Side-chain preferences of a minibinder against a VapC family toxin

A proline in a loop just beyond the end of a helix was the landmark of the target site, with nonpolar residues beside it and charged ones farther out. The target was a VapC family toxin of a type II toxin-antitoxin system from a Salinisphaera species, and the binder was a 66-residue minibinder. Nothing here was measured; all structures and outcomes were computed predictions.

Target sequence: MRYMLDTDTSSYIIRKAPVSVVQRLERTASSGHEIVVSVITYAELMQGVVAQGREPERVQRLQAFLAPLHAVLSWDRYAADAWAQVYTALKEAGTPIGSQDTMIAAHALSAGAVVVTNNVKHFCRVEGLRVENWVDPVS

Starting binder sequence: DDEEDENEYIFYFMERFMLARAKSKAKKNGDSEEKREEIEKQIEEFFKNHDPDDFDKAFKFLKKFL

Computed backbone of the complex, before any changes:
Amino acid sequence: MRYMLDTDTSSYIIRKAPVSVVQRLERTASSGHEIVVSVITYAELMQGVVAQGREPERVQRLQAFLAPLHAVLSWDRYAADAWAQVYTALKEAGTPIGSQDTMIAAHALSAGAVVVTNNVKHFCRVEGLRVENWVDPVS
Amino acid sequence: DDEEDENEYIFYFMERFMLARAKSKAKKNGDSEEKREEIEKQIEEFFKNHDPDDFDKAFKFLKKFL
Repeated sequence: MRYMLDTDTSSYIIRKAPVSVVQRLERTASSGHEIVVSVITYAELMQGVVAQGREPERVQRLQAFLAPLHAVLSWDRYAADAWAQVYTALKEAGTPIGSQDTMIAAHALSAGAVVVTNNVKHFCRVEGLRVENWVDPVS
Repeated sequence: DDEEDENEYIFYFMERFMLARAKSKAKKNGDSEEKREEIEKQIEEFFKNHDPDDFDKAFKFLKKFL
């Protein structure tokens, strides 16, 4: 199985490495599952680093998070095809989610990944997307 | 200070995740128990003996396994 961490979950790991989340990542990866992020998440995380002056330690902490992951997935035309479907469906239903979250959701669909997020309400609006929350069971 | 704490947090993540990946890789490769334990010990010893502020050594170590 492939698991795609959303941006907020990734940021939480970088800042706090919460024991329960890291333990679940550890169990998931040791069972042979893949842990990935979208290049859209990379872009959001790097934008945050740049906005704060691109200090070397902030860049290094981001790299330390990314380097052991199975992949940072590139945005390809399969992600773009999925995005066109997801964007249109959310617009027609009148239930938009954030622009970057829409891209992440579409990327996960095209890549056959489960989205790991604390923002379950938004991601669950995307038809066919598997969503898990690893942070708070009462969210 | 908060930044020193963040280095410790990310090094904890790196160690745990590298151990998990080493375990999965060893199972996939059919490695002996002795080989698995040696690799895991190397990872644990590295993170036990290194300053969380020294990312260059951590990245070099990580490249060794990728």

The binder met the target through its first and third helices. Each trial mutated the running best, initially the starting design, and its mutations were carried forward only if predicted binding improved. Throughout, mutated residues belong to the binder, and the residues they touched belong to the target.

The first trial combined A to Y at position 20 with L to F at position 62. A20, in the first helix, had rested against target E26, A29 and S30, and L62, in the third, against A67 and P68. Carrying both mutations, the binder was predicted to bind far worse than the running best. It could not be placed reliably, so crowding by the tyrosine remained a conjecture.

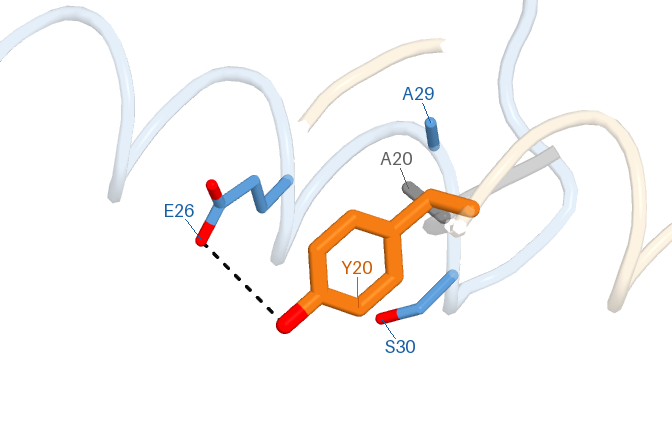
A to Y at position 20, with the old side chain gray, the new one orange and target E26, A29 and S30 blue. These views use one predicted model apiece and draw its polar contacts as dashes; the description keeps to bonds found in a majority of the models.

The second trial made Y to G at position 9, F to P at position 55 and L to I at position 62. Y9 had touched target R15, K16 and A17, and F55 had covered Q60, R61 and A64. The outcome was a large loss of predicted binding. I62 kept the leucine's partners, but G9 only grazed A17 and P55 retained just Q60. Lost surface probably mattered, and proline may also have disturbed the third helix.

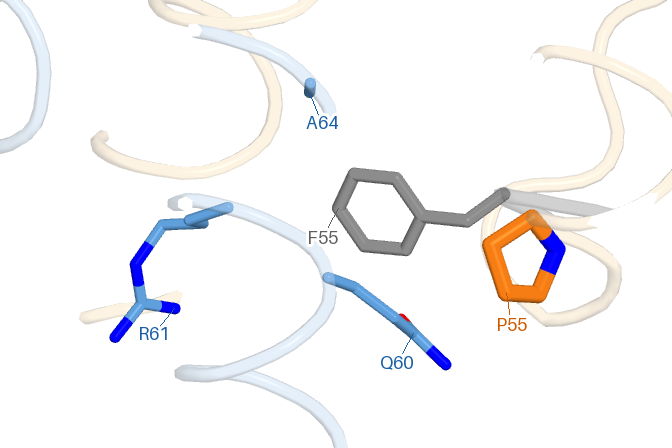
F to P at position 55, beside target Q60, R61 and A64.

The third trial paired Y to E at position 9 with L to Y at position 62, replacing the residues against target R15 to A17 and against A67 and P68. These mutations sharply decreased predicted affinity. The binder shifted, E9 scarcely reached K16 and A17, and Y62 had no stable partner. A negative charge near basic residues apparently could not offset the lost packing.

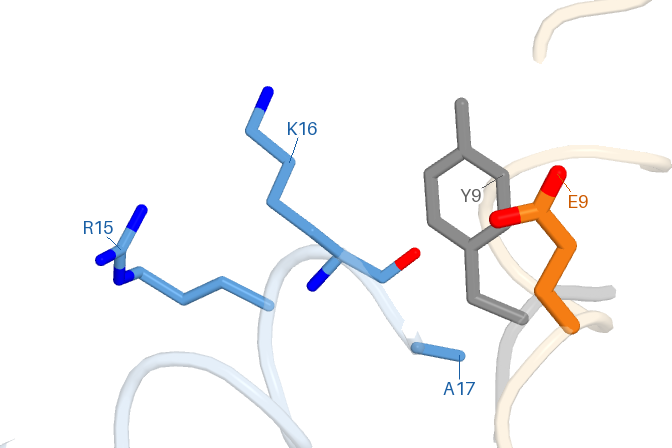
Y to E at position 9, beside target R15, K16 and A17.

The fourth trial made F to Y at position 17 and L to F at position 62. F17 had lain among target L25, A29, I35, P68, L69 and H70. The prediction was a large regression from the running best. Y17 kept all but H70, while F62 lost the hold on A67 and P68. Either that loss or a hydroxyl in largely nonpolar surroundings could have been responsible.

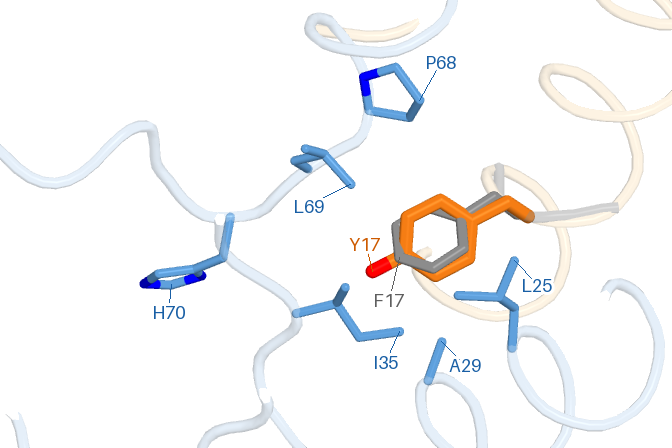
F to Y at position 17, among target L25, A29, I35, P68, L69 and H70.

The fifth trial made E to N at position 3, F to L at position 13 and M to F at position 18. E3 had formed a salt bridge with target R58, F13 had touched I13, L25, F65 and P68, and M18 had lacked a regular partner. Together the mutations produced much looser modelled binding. N3 lost the bridge and L13 reached only I13 and V22, losses that seemingly outweighed the new contacts of F18 with A67 and P68.

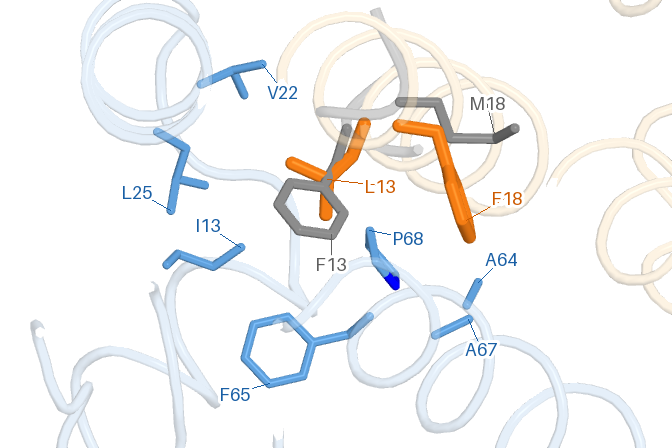
F to L at position 13 and M to F at position 18, near target I13, V22, L25, F65, A67 and P68.

The sixth trial made Y to H at position 9, where tyrosine had lain along target R15 to A17, and E to K at position 40, off the interface in the second helix. Introducing them raised predicted affinity, and this design became the running best. H9 kept the tyrosine's partners and added a hydrogen bond to the R15 backbone. That bond was the likelier cause, although K40, still out of contact, may have contributed through its charge.

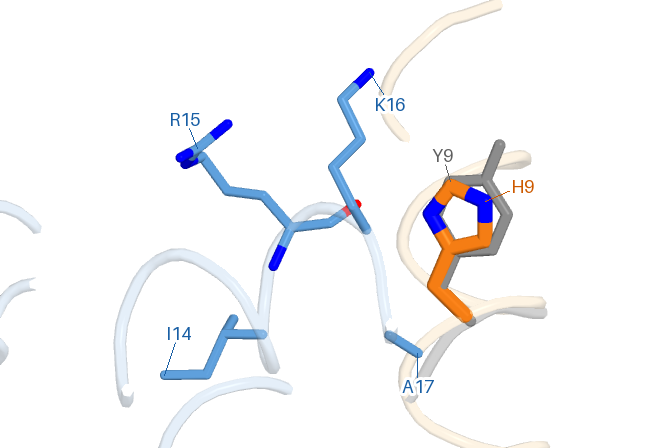
Y to H at position 9, beside target I14, R15, K16 and A17.

The seventh trial made F to E at position 59 and L to I at position 62. F59 had leaned on target Q60, Q63 and A64. With this pair, the binder was expected to bind worse than the running best. I62 still met A67 and P68, but E59 merely brushed Q63 and A67, suggesting a weaker grip by the third helix.

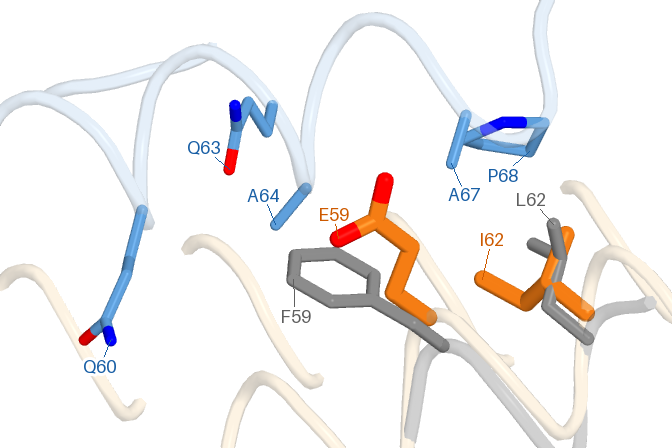
F to E at position 59 and L to I at position 62, facing target Q60, Q63, A64, A67 and P68.

The eighth trial made E to D at position 3, I to V at position 10 and F to L at position 17. E3 had sat near the acidic target E55 and E57, I10 had touched I14, A64 and F65, and F17 had spanned L25, A29, I35 and the P68 loop. The outcome was a gain in predicted binding, and all three mutations were carried forward. D3 formed a salt bridge with R61 and remained near E57 but not E55. V10 kept A64 and F65, and L17 only P68 and L69. Better charge pairing may have helped, but the contacts did not explain any benefit from the smaller nonpolar residues.

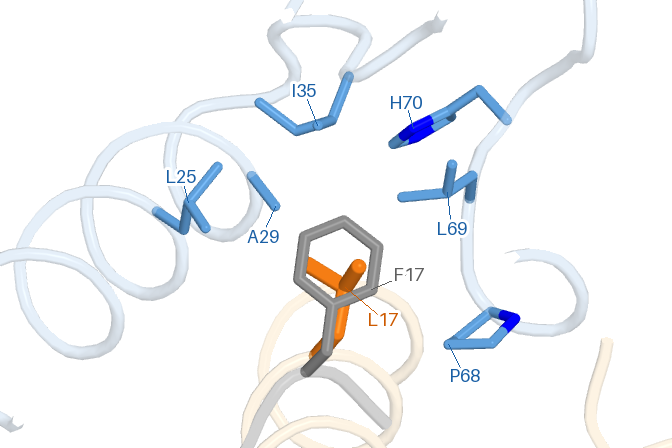
F to L at position 17, with target L25, A29, I35, P68, L69 and H70.

The ninth trial made E to M at position 6 and F to P at position 55. E6 had touched target R15 and formed a salt bridge with R61, which F55 also contacted. The mutations greatly decreased computed affinity. M6 stayed against both arginines without the bridge, and P55 again reached only Q60. Proline's presence in a second large loss cast suspicion on it without isolating it.

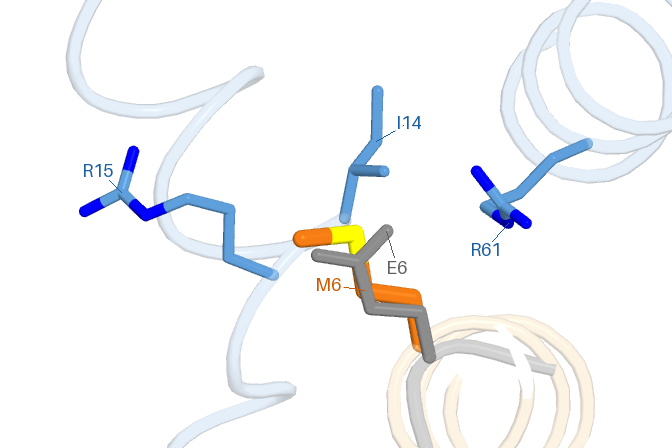
E to M at position 6, beside target I14, R15 and R61.

The tenth trial made F to T at position 13, L to I at position 62 and F to L at position 65. F13 had nestled among target I13, L25, F65, P68 and L69, whereas the binder's own F65 had no lasting contact. Predicted binding fell far below the running best. T13 and I62 made only glancing contacts, and L65 stayed off the interface. Threonine was probably too small and polar for the pocket.

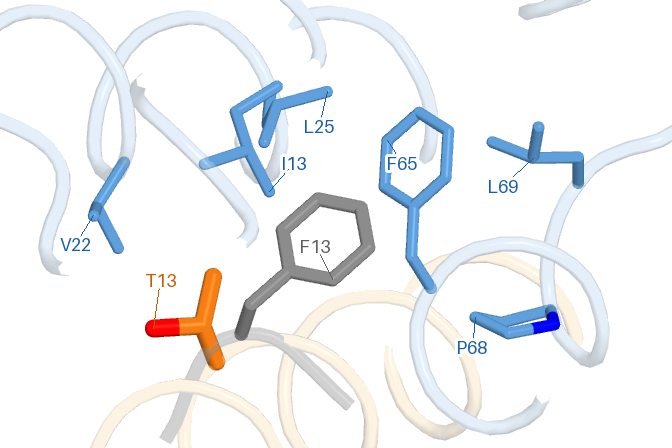
F to T at position 13, among target I13, V22, L25, F65, P68 and L69.

The eleventh trial made E to M at position 6, R to F at position 16 and F to E at position 59. E6 and R16 had formed salt bridges with target R61 and E26, respectively, and F59 had touched Q63 and A64. The set produced looser predicted binding. M6 and F16 kept their neighbours but lost both bridges, a plausible cost despite a new hydrogen bond from E59 to the A64 backbone.

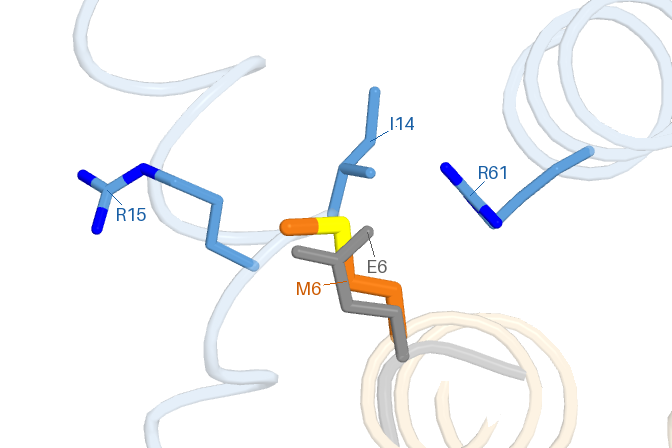
E to M at position 6, with target I14, R15 and R61.

The twelfth trial made F to W at position 13, R to E at position 16 and D to A at position 56. F13 had occupied the nonpolar pocket, R16 had paired with target E26, and D56 had skimmed Q60. Introducing these lowered modelled affinity. W13 kept the pocket contacts, adding V22 and a hydrogen bond to the target F65 backbone, while A56 lacked a partner. E16 faced the like-charged E26, making repulsion a likely contributor.

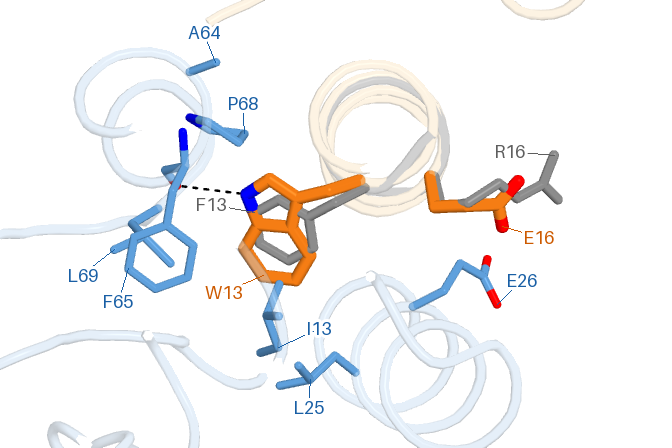
F to W at position 13 and R to E at position 16, near target I13, L25, E26, F65 and P68.

The thirteenth trial repeated F to E at position 59 and L to I at position 62 on the newer running best, where F59 touched target Q63 and A64, and L62 touched A67 and P68. Carrying the pair, the binder was predicted to bind like the running best, which was retained. I62 kept its partners, and E59 now met Q63, A64 and A67 and bonded to the A64 backbone. The pair's effect thus seemed to depend on the surrounding sequence.

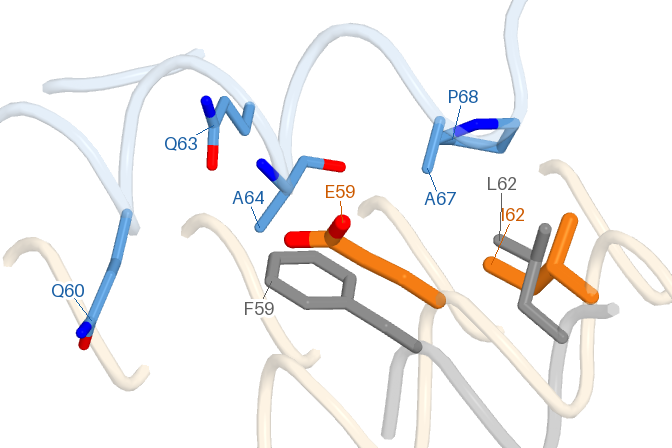
F to E at position 59 and L to I at position 62, with target Q60, Q63, A64, A67 and P68.

The fourteenth trial made N to Y at position 7, R to H at position 21 and L to Q at position 66. N7 had hydrogen-bonded to target E57 and R61, R21 had bonded to H70 and the P68 and L69 backbone, and L66 had touched P68. The outcome was a large loss of computed binding. Y7 merely rested on E57, H21 bonded only to P68, and Q66 disengaged. The thinner hydrogen bonding probably contributed.

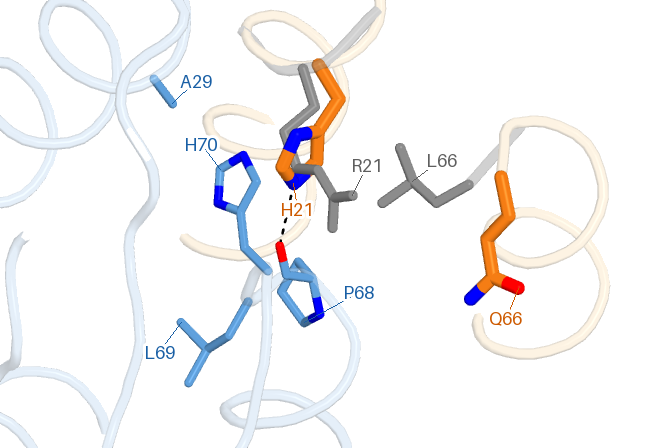
R to H at position 21 and L to Q at position 66, near target A29, P68, L69 and H70.

The fifteenth trial made E to G at position 6, R to K at position 21 and D to E at position 56. The old residues had, respectively, paired with target R61, bonded to the P68 loop and grazed Q60. The mutations decreased predicted affinity. G6 lost the salt bridge, K21 kept the backbone bonds but not the bond to H70, and E56 had no stable contact. Either missing polar interaction could have accounted for the decline.

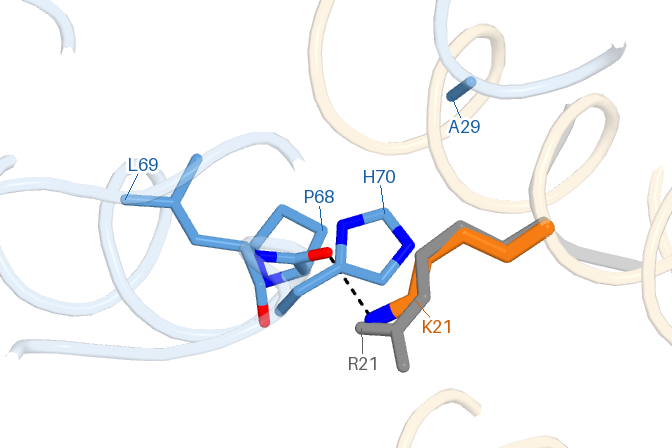
R to K at position 21, beside target A29, P68, L69 and H70.

The sixteenth trial made D to S at position 3 and F to L at position 13, replacing a partner of target R61 and the ring in the nonpolar pocket. The prediction was a regression from the running best. S3 lost the salt bridge, and L13 touched target I13, V22 and F65 but not L25, P68 or L69. As in the fifth trial, leucine appeared to underfill the pocket, though position 3 changed both times.

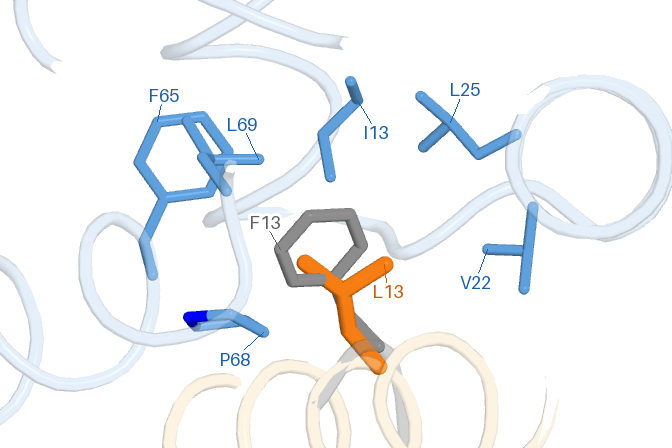
F to L at position 13, among target I13, V22, L25, F65, P68 and L69.

The seventeenth trial made Y to L at position 12 and A to G at position 20. Y12 had touched target V22, and A20 had met E26, A29 and S30. The pair produced about equivalent predicted binding and was not kept. L12 contacted A17 instead, and G20 formed a backbone-to-backbone hydrogen bond with S30, consistent with a close approach that suited small residues.

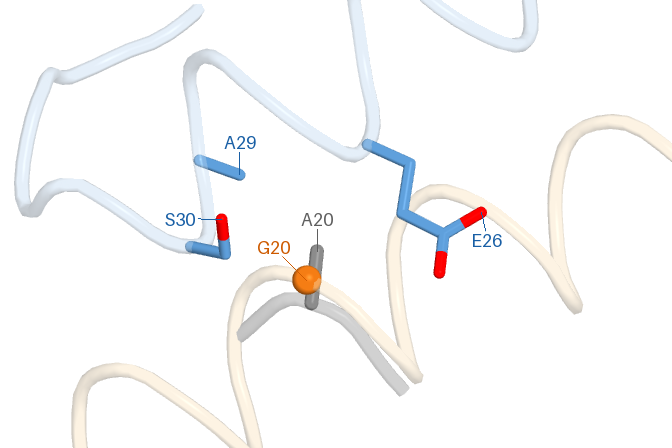
A to G at position 20, beside target E26, A29 and S30.

The best design overall came from the eighth trial, with a confidently modelled interface and better predicted binding than the start. It carried E to D at position 3, Y to H at position 9, I to V at position 10, F to L at position 17 and E to K at position 40.

Final binder sequence: DDDEDENEHVFYFMERLMLARAKSKAKKNGDSEEKREEIKKQIEEFFKNHDPDDFDKAFKFLKKFL

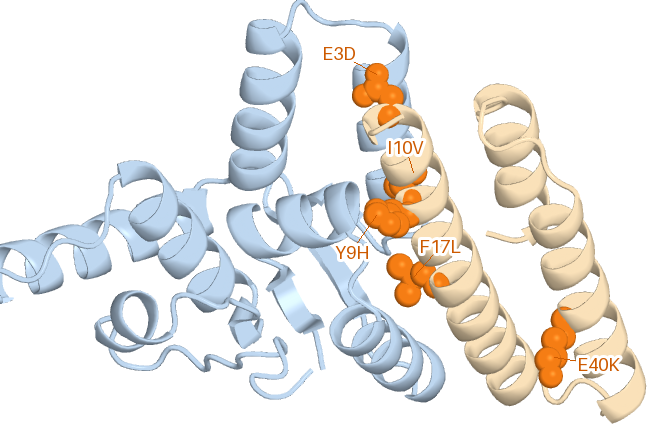
The final complex, with the target pale blue, the binder pale orange and side chains that differ from the start as orange spheres.

Because mutations always came in groups, the preference at each position remained an inference. The predictions favored a nonpolar centre, with binder F13 in the pocket beside target P68, flanked by V10 and L17 and supported by F55 and an aliphatic residue at position 62. Around it they favored matched polar groups: acidic residues at binder positions 3 and 6 and asparagine at 7 toward target R61, histidine at 9 against the R15 backbone, arginine at 16 opposite E26, and arginine at 21 along the P68 to H70 loop. Position 20 suited a small residue, while positions 12 and 59 tolerated change in some settings. The predictions disfavored designs that shrank position 13, put glycine or glutamate at 9 or proline at 55, placed aromatic rings at 20 or 62, or gave up the surrounding salt bridges and hydrogen bonds.